# Editing a minibinder against THEM6

The target is protein THEM6, possibly a single domain of it.

Target sequence: MIYLLLASFFKPRLPIVKPENALVMRVLPNDLDINIHMNNGRYLTICDLSRVDMFIRTGLAKTMYKEGWIPVVSEHTMKYKKPLNPFQKYEVTMQITGWDEKSFHMIHTFLVNGKVMAEGTSFGCVLSKSGVIPPEKVMETVTRRLEAKNAGR

Starting binder: HPNRARIRVRVERRVDPDGTVEERERVEMEGELSPAALAAARRIDPIAFAKAALGSRRGFRRAKRELERILGGPLPEDITPKQLLRVLAPMKSQ

Predicted structure:
């Protein structure tokens, strides 16, 4: 689990506009529920991992850290189409599809050999000491930081 | 009367006609915080709060008590550390 997050620092960077990533994983024994399938709560944990991977690779994670901001998921929906079986290799993809005044919109897809097994949607907002930071300001801040970094290099 | 803010964790489950199971989880605040409570909620440092809530059992209890003090009432008994962090969003955005 933590090794997956550390690996994100060494993966290729992602664009800040409509980024997309993928993680390849395997269903492990402690992922299983009583029906010997991947536990529904575990899907949410995997979505969190995909989100952290994307935030690291886009520069959002460092930007939020420097600003004293923290992302939280205000709402999450999962659609379970087909169960994931023990030891099954799967891919989870994530996209930031856009935002409104309060929240970023994110889509997660769980795939086995290209077949959709589950889909997730989430709304995430960014918190600060002064309240909720609008996504437009988050995007503006990360873009400015990335432009400054490129100019100083 | 009932002008006190309360936190609810709602989990809804539906089965679509094609057998797809849909689950939705939300952390909601019902009612409104007083101006003093809202000011206190907004002053919470979200990074420090997350470190406490997610870092240890003792830190989780301290973070939970802090929010309960601001709300003037209990949070859901079985609230998880991740759900506790989500409570900050409605409390700060009132």
């Amino acid at each position: 689990m933590i090794y997956l997050l550390l690996a994100s620092f060494f993966k290729p960077r992602l664009p800040i506009v409509k980024p997309e990533n993928a993680l390849v994983m395997r269903v492990l024994p402690n992922d299983l529920d009583i029906n010997i399938h991947m536990n529904n709560g575990r899907y949410l944990t995997i979505c969190d991992l995909s989100r952290v991977d994307m935030f690291i690779r886009t520069g959002l994670a460092k930007t939020m850290y420097k600003e004293g901001w923290i992302p939280v998921v205000s709402e999450h929906t999962m659609k379970y189409k087909k169960p994931l079986n023990p030891f099954q290799k799967y891919e989870v993809t994530m996209q930031i599809t856009g935002w409104d005044e309060k929240s970023f919109h994110m889509i997660h897809t769980f795939l086995v050999n290209g077949k959709v097994m589950a889909e997730g949607t989430s709304f995430g907002c960014v918190l600060s000491k002064s309240g909720v930071i609008p996504p437009e300001k988050v995007m503006e801040t990360v873009t400015r930081r990335l432009e400054a970094k490129n100019a100083g290099r | 009367h009932p002008n006190r803010a309360r936190i609810r964790v709602r989990v809804e489950r539906r089965v679509d006609p094609d057998g797809t199971v849909e689950e939705r989880e939300r952390v909601e605040m019902e009612g409104e915080l007083s101006p003093a409570a809202l000011a206190a909620a907004r002053r919470i440092d979200p990074i420090a709060f997350a470190k406490a809530a997610l870092g240890s059992r003792r830190g989780f209890r301290r973070a939970k008590r802090e929010l309960e003090r601001i709300l003037g009432g209990p949070l859901p008994e079985d609230i998880t550390p991740k759900q506790l962090l989500r409570v900050l969003a409605p409390m700060k955005s009132q």

All structures here are computed, and every verdict on binding comes from a prediction about the interface, not a measurement.

## Step 1: E25->R + K92->L

Binder E25, in strand 2, pairs its backbone with target H76. Binder K92, in helix 4, hydrogen-bonds to the target's S128 backbone and rests against G131.

The pair is predicted to be harmless, and the baseline stays. R25 keeps the pairing and reaches target L44, while L92 retains G131 but loses its hydrogen bond. That bond may be dispensable, or gains elsewhere may offset it.

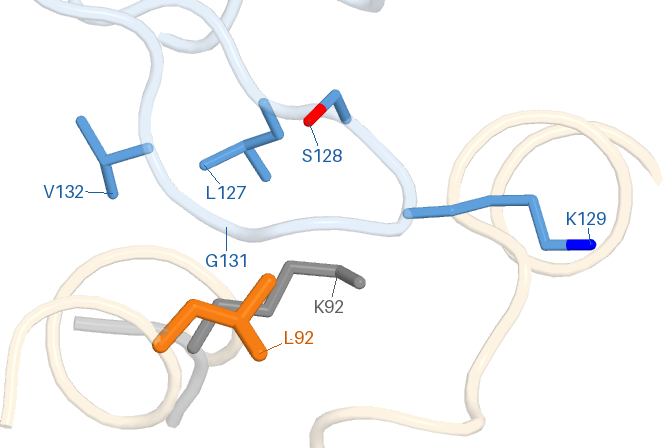
K92->L near target S128 and G131, with the old side chain gray, the new one orange and target residues blue. Dashes in these pictures mark polar contacts in a single prediction; the description keeps to bonds found in a majority of the models.

## Step 2: R42->K + P46->I + L88->S + S93->Q

Binder P46, in helix 2, nestles against target I70 and L127 through K129. In helix 4, L88 meets target L127 and S93 meets V132. Helix 1's R42 only skims the target's S128–S130 loop.

The modelled interface deteriorates, so the edits are dropped. I46 loses target K129 and S88 nearly leaves L127, while K42 and Q93 change little. Reduced cover of hydrophobic L127 is a plausible cause.

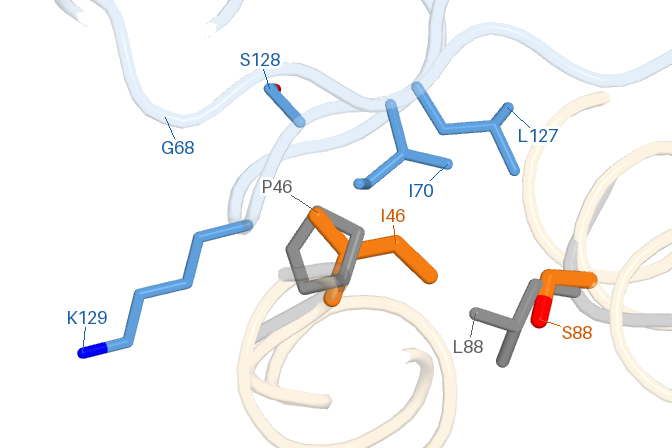
P46->I + L88->S beside target I70, L127 and K129.

## Step 3: I47->R + V87->A

Binder I47, in helix 2, touches only target G68. V87, in helix 4, has no lasting target contact.

This pair is predicted to strengthen binding and becomes the baseline. R47 keeps G68, adds target Y65 and I70, and hydrogen-bonds to the Y65 backbone. Arginine's long stem can lie along hydrophobic groups while its tip donates to a carbonyl. That likely explains the gain, although A87, still away from the target, could contribute indirectly.

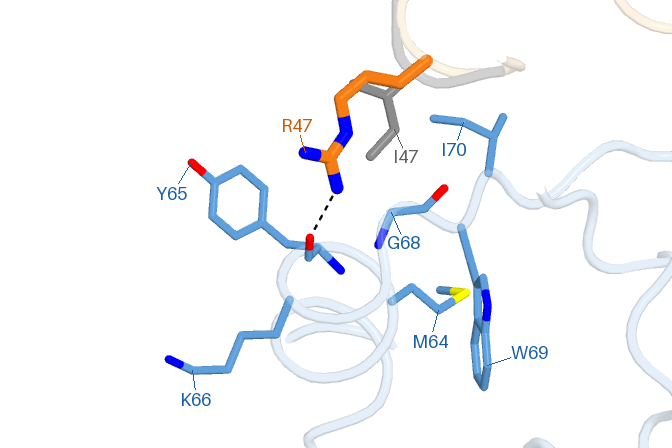
I47->R with target Y65, G68 and I70.

## Step 4: M29->L + S93->A

Binder M29, in strand 2, makes no consistent target contact, and S93 lies against target V132.

Predicted binding is essentially unchanged, and neither edit is kept. L29 stays clear and A93 only brushes V132, suggesting that this contact matters little.

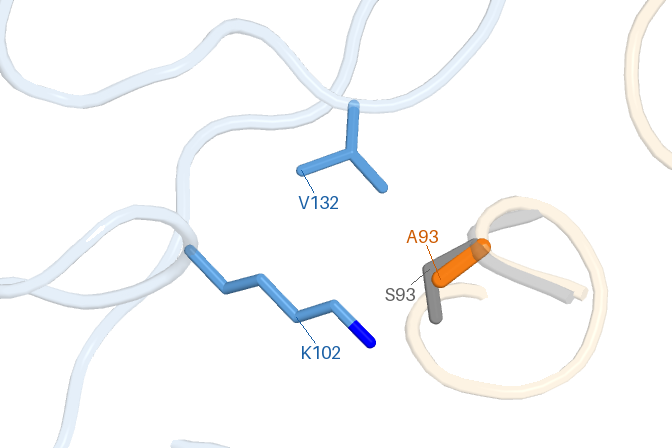
S93->A near target V132 and K102.

## Step 5: R24->S + R43->W + L88->W + K92->A

Binder R24, in strand 2, forms a salt bridge with target E75, and helix 1's R43 grazes K129. L88 and K92 both cover target L127, with K92 also holding S128 and G131.

The variant scores far below the baseline and is discarded. S24 trades the salt bridge for contact with target T77, A92 loses its hold, and W43 remains peripheral. W88 reaches target I70, but binder R47 loses I70 and G68, and P46 loses L127. The bulky tryptophan may displace helix 2, compounding the lost polar contacts.

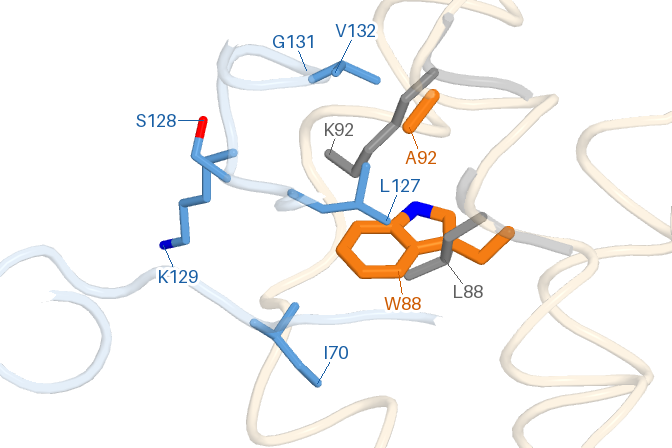
K92->A + L88->W around target I70, L127 and S128.

## Step 6: E23->A + R26->K + P46->T + R86->H

In strand 2, binder E23 pairs with target M78 and leans on Y80, while R26 touches E75. P46 fills its site by target I70 and L127. Helix 4's R86 touches target V73 and hydrogen-bonds to its backbone.

These edits are predicted to impair binding and are set aside. K26 and H86 preserve their contacts, but A23 loses target Y80. T46 gains a hydrogen bond to the target's S128 backbone and loses K129, while binder R47 leaves Y65 and I70. The lost packing may outweigh the new bond.

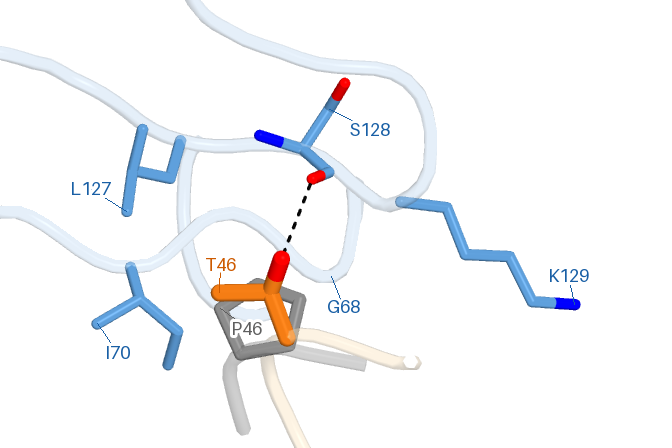
P46->T beside target I70, L127 and S128.

## Step 7: D16->Y + P90->A

Neither binder D16, in strand 1, nor P90, in helix 4, is in regular contact with the target.

The variant scores level with the baseline, which stands. Both replacements also stay off the target, and the small contact shifts elsewhere appear inconsequential.

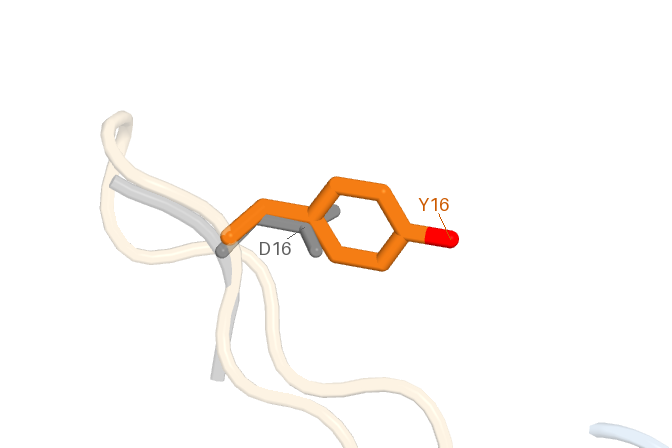
D16->Y, with no target residue close enough to draw.

## Step 8: V27->Y + R42->Y + D45->Y + L85->R

Binder V27, in strand 2, lightly touches target S74, and R42 skims the S128–G131 loop. D45, in a binder loop, rests on target K129, and helix 4's L85 sits on V72.

The set is predicted to weaken binding severely and is rejected. The binder can no longer be placed reliably, so contacts cannot explain the result. Crowding by the tyrosines and a charge against hydrophobic target V72 are both possible causes.

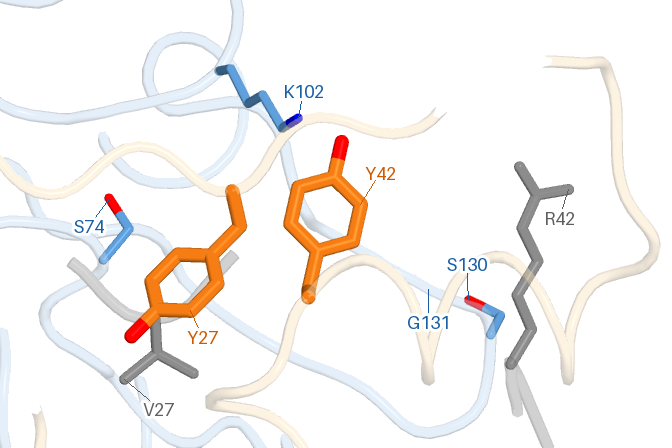
R42->Y + V27->Y overlaid on the baseline pose, near target S74, S130 and G131.

## Step 9: E23->H + E25->Q + R26->Y + L85->Y

Binder E23, E25 and R26 run along the target strand from E75 to Y80, and L85 covers target V72.

The combination is predicted to be harmful, leaving the baseline in place. All the strand replacements keep their contacts. Y85 adds target I70 and a hydrogen bond to the P71 backbone, but binder R47 loses I70. The ring may compete with R47 for space, so extra contacts need not mean a better fit.

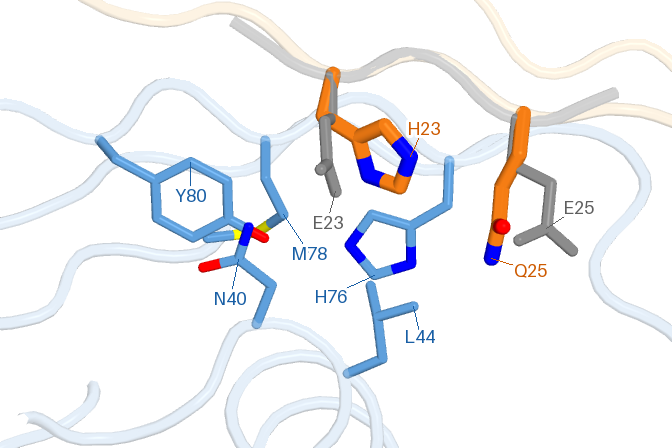
E23->H + E25->Q facing target H76, M78 and Y80.

## Step 10: E25->S + L85->N

Binder E25 supplies backbone pairing with target H76, and L85 supplies nonpolar contact with V72.

This variant scores below the baseline and is not retained. S25 still pairs, whereas N85 hardly reaches V72. A short polar amide probably suits that hydrophobic spot poorly, though serine could also make the binder's strand less stable.

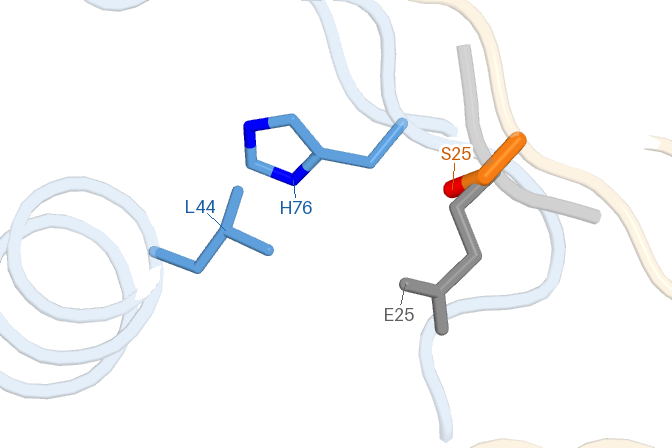
E25->S near target L44 and H76.

## Step 11: R24->V + E25->A + P46->F + K92->M

Binder R24 bridges to target E75, and E25 pairs with H76. P46 and K92 flank the target's L127 and S128.

The modelled interface deteriorates sharply, and the baseline holds. A25 keeps its pairing. V24 cannot form the salt bridge, although binder R26 picks one up, and M92 loses target L127 and S128. F46 keeps proline's partners, but its neighbors suffer: D45 leaves target K129, and R47 leaves G68 and I70. The large ring may be levering helix 2 out of position.

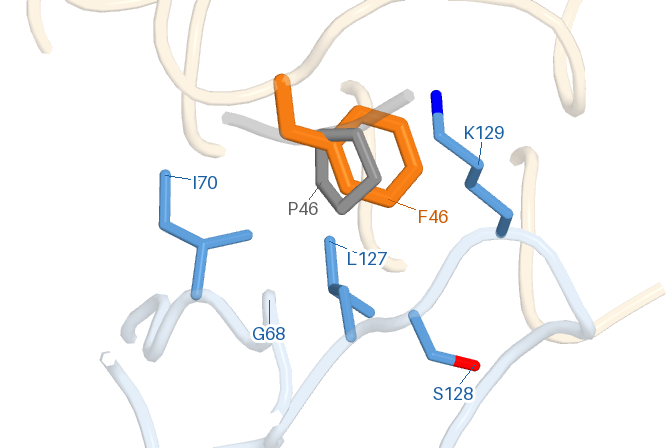
P46->F against target I70, L127 and K129.

## Step 12: R24->E + E25->L + R47->M + R86->M

Binder R24 and E25 engage target E75 and H76. R47 and R86 hydrogen-bond to the backbones of target Y65 and V73, respectively.

Binding is predicted to weaken, so none of these is adopted. L25 still pairs, but E24 puts a negative charge beside target E75. Neither methionine keeps its arginine's hydrogen bond, and M47 also loses target I70. Charge repulsion and the diminished reach at 47 are likely contributors.

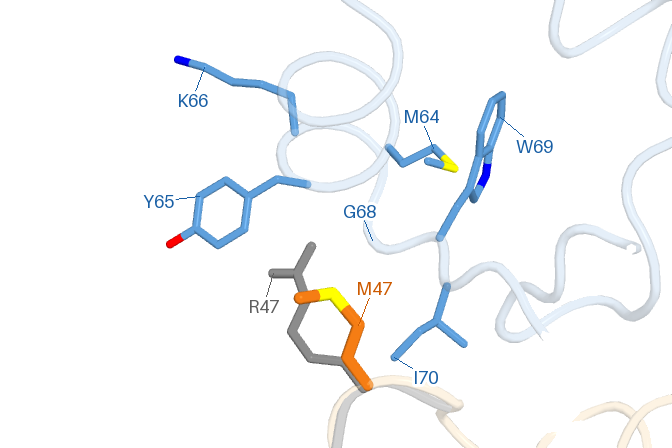
R47->M near target Y65, G68 and I70.

## Step 13: E25->F + R43->Y + L88->F + K92->L

Binder E25 pairs with target H76 and R43 grazes K129. L88 and K92 share target L127, and K92 bonds to S128.

These edits are predicted to be harmful and are left behind. F25 gains packing with target L44, H76 and M78, F88 keeps L127, and Y43 stays marginal. L92 loses target L127 and S128, and binder P46 loses I70. Since K92->L was tolerated in step 1, an added ring, perhaps F88, is the likelier problem.

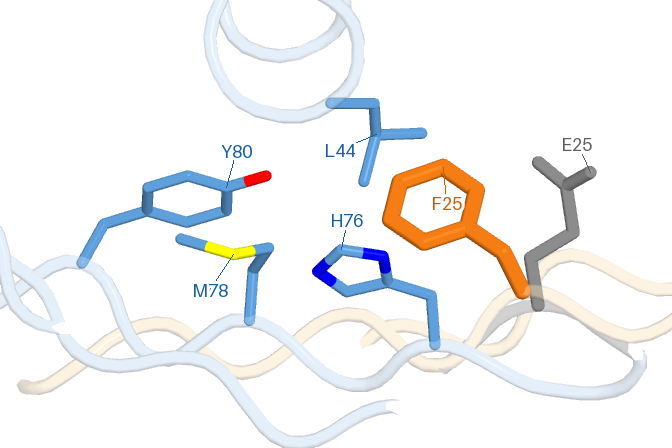
E25->F among target L44, H76 and M78.

## Step 14: V11->K + L85->M + R86->M + S93->A

Binder V11, in strand 1, lies away from the target. Along helix 4, L85 touches target V72, R86 touches and bonds to V73, and S93 meets V132.

The modelled interface improves, making this the new baseline. K11 stays clear, M85 only brushes target I70 and V72, M86 keeps V73 without the hydrogen bond, and A93 grazes V132. Binder R42 gains target G131, while R47 loses G68. These contacts do not explain the improvement. Flexible methionines may settle well over the target's valines, but R86->M also appeared in step 12's lower-scoring set, and no edit is isolated.

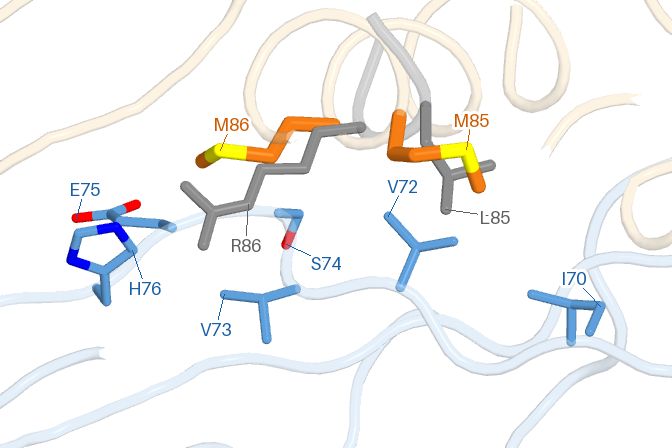
R86->M + L85->M over target I70, V72 and V73.

## Step 15: E30->H + A50->E

Binder E30, in strand 2, and A50, in helix 2, both lack stable target contacts.

Predicted binding barely moves, so the baseline is unchanged. H30 remains off the target, and E50 reaches target I70. A carboxylate probably gains little from a hydrophobic neighbor.

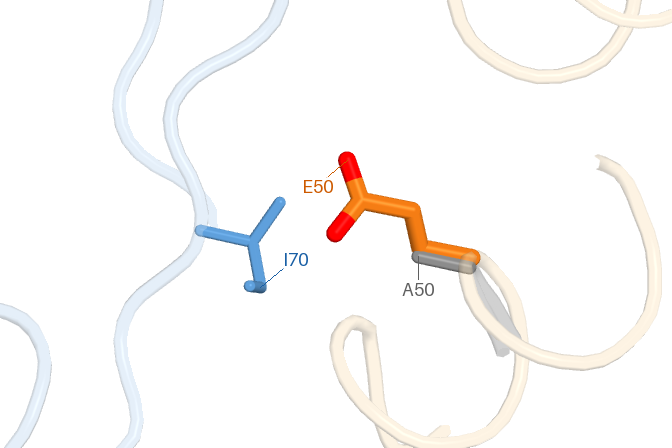
A50->E beside target I70.

## The final design

The best design comes from step 14 and carries V11->K + I47->R + L85->M + R86->M + V87->A + S93->A. It scores far above the start, with a confidently predicted interface.

Final sequence: HPNRARIRVRKERRVDPDGTVEERERVEMEGELSPAALAAARRIDPRAFAKAALGSRRGFRRAKRELERILGGPLPEDITPKQLMMALAPMKAQ

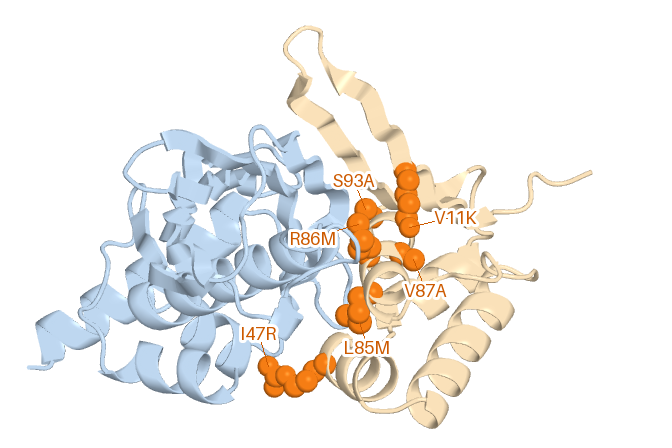
The final complex, with the target pale blue, the binder pale orange and side chains that differ from the start as orange spheres.

## What THEM6 wants from a binder

The predictions favor a binder strand whose positions 21, 23 and 25 pair with target Y80, M78 and H76. This backbone pairing survives many side-chain changes but does not by itself preserve predicted binding. Arginine at binder 24 complements target E75, and binder K82 similarly complements target D48.

They also favor a close fit over the target's hydrophobic I70 and L127: compact proline at binder 46, leucine at 88, and a long hydrogen-bond donor such as arginine at 47, reaching the target's Y65 backbone. Lysine suits binder 92, although leucine can be tolerated. Flexible, nonpolar methionines at binder 85 and 86 are compatible with target V72 and V73.

The predictions argue against aromatic rings at binder 46, 85 or 88, polar or charged residues at 85, an acid facing target E75, and changes that pull binder R47 off target I70. These preferences come from combined edits, so each remains an inference.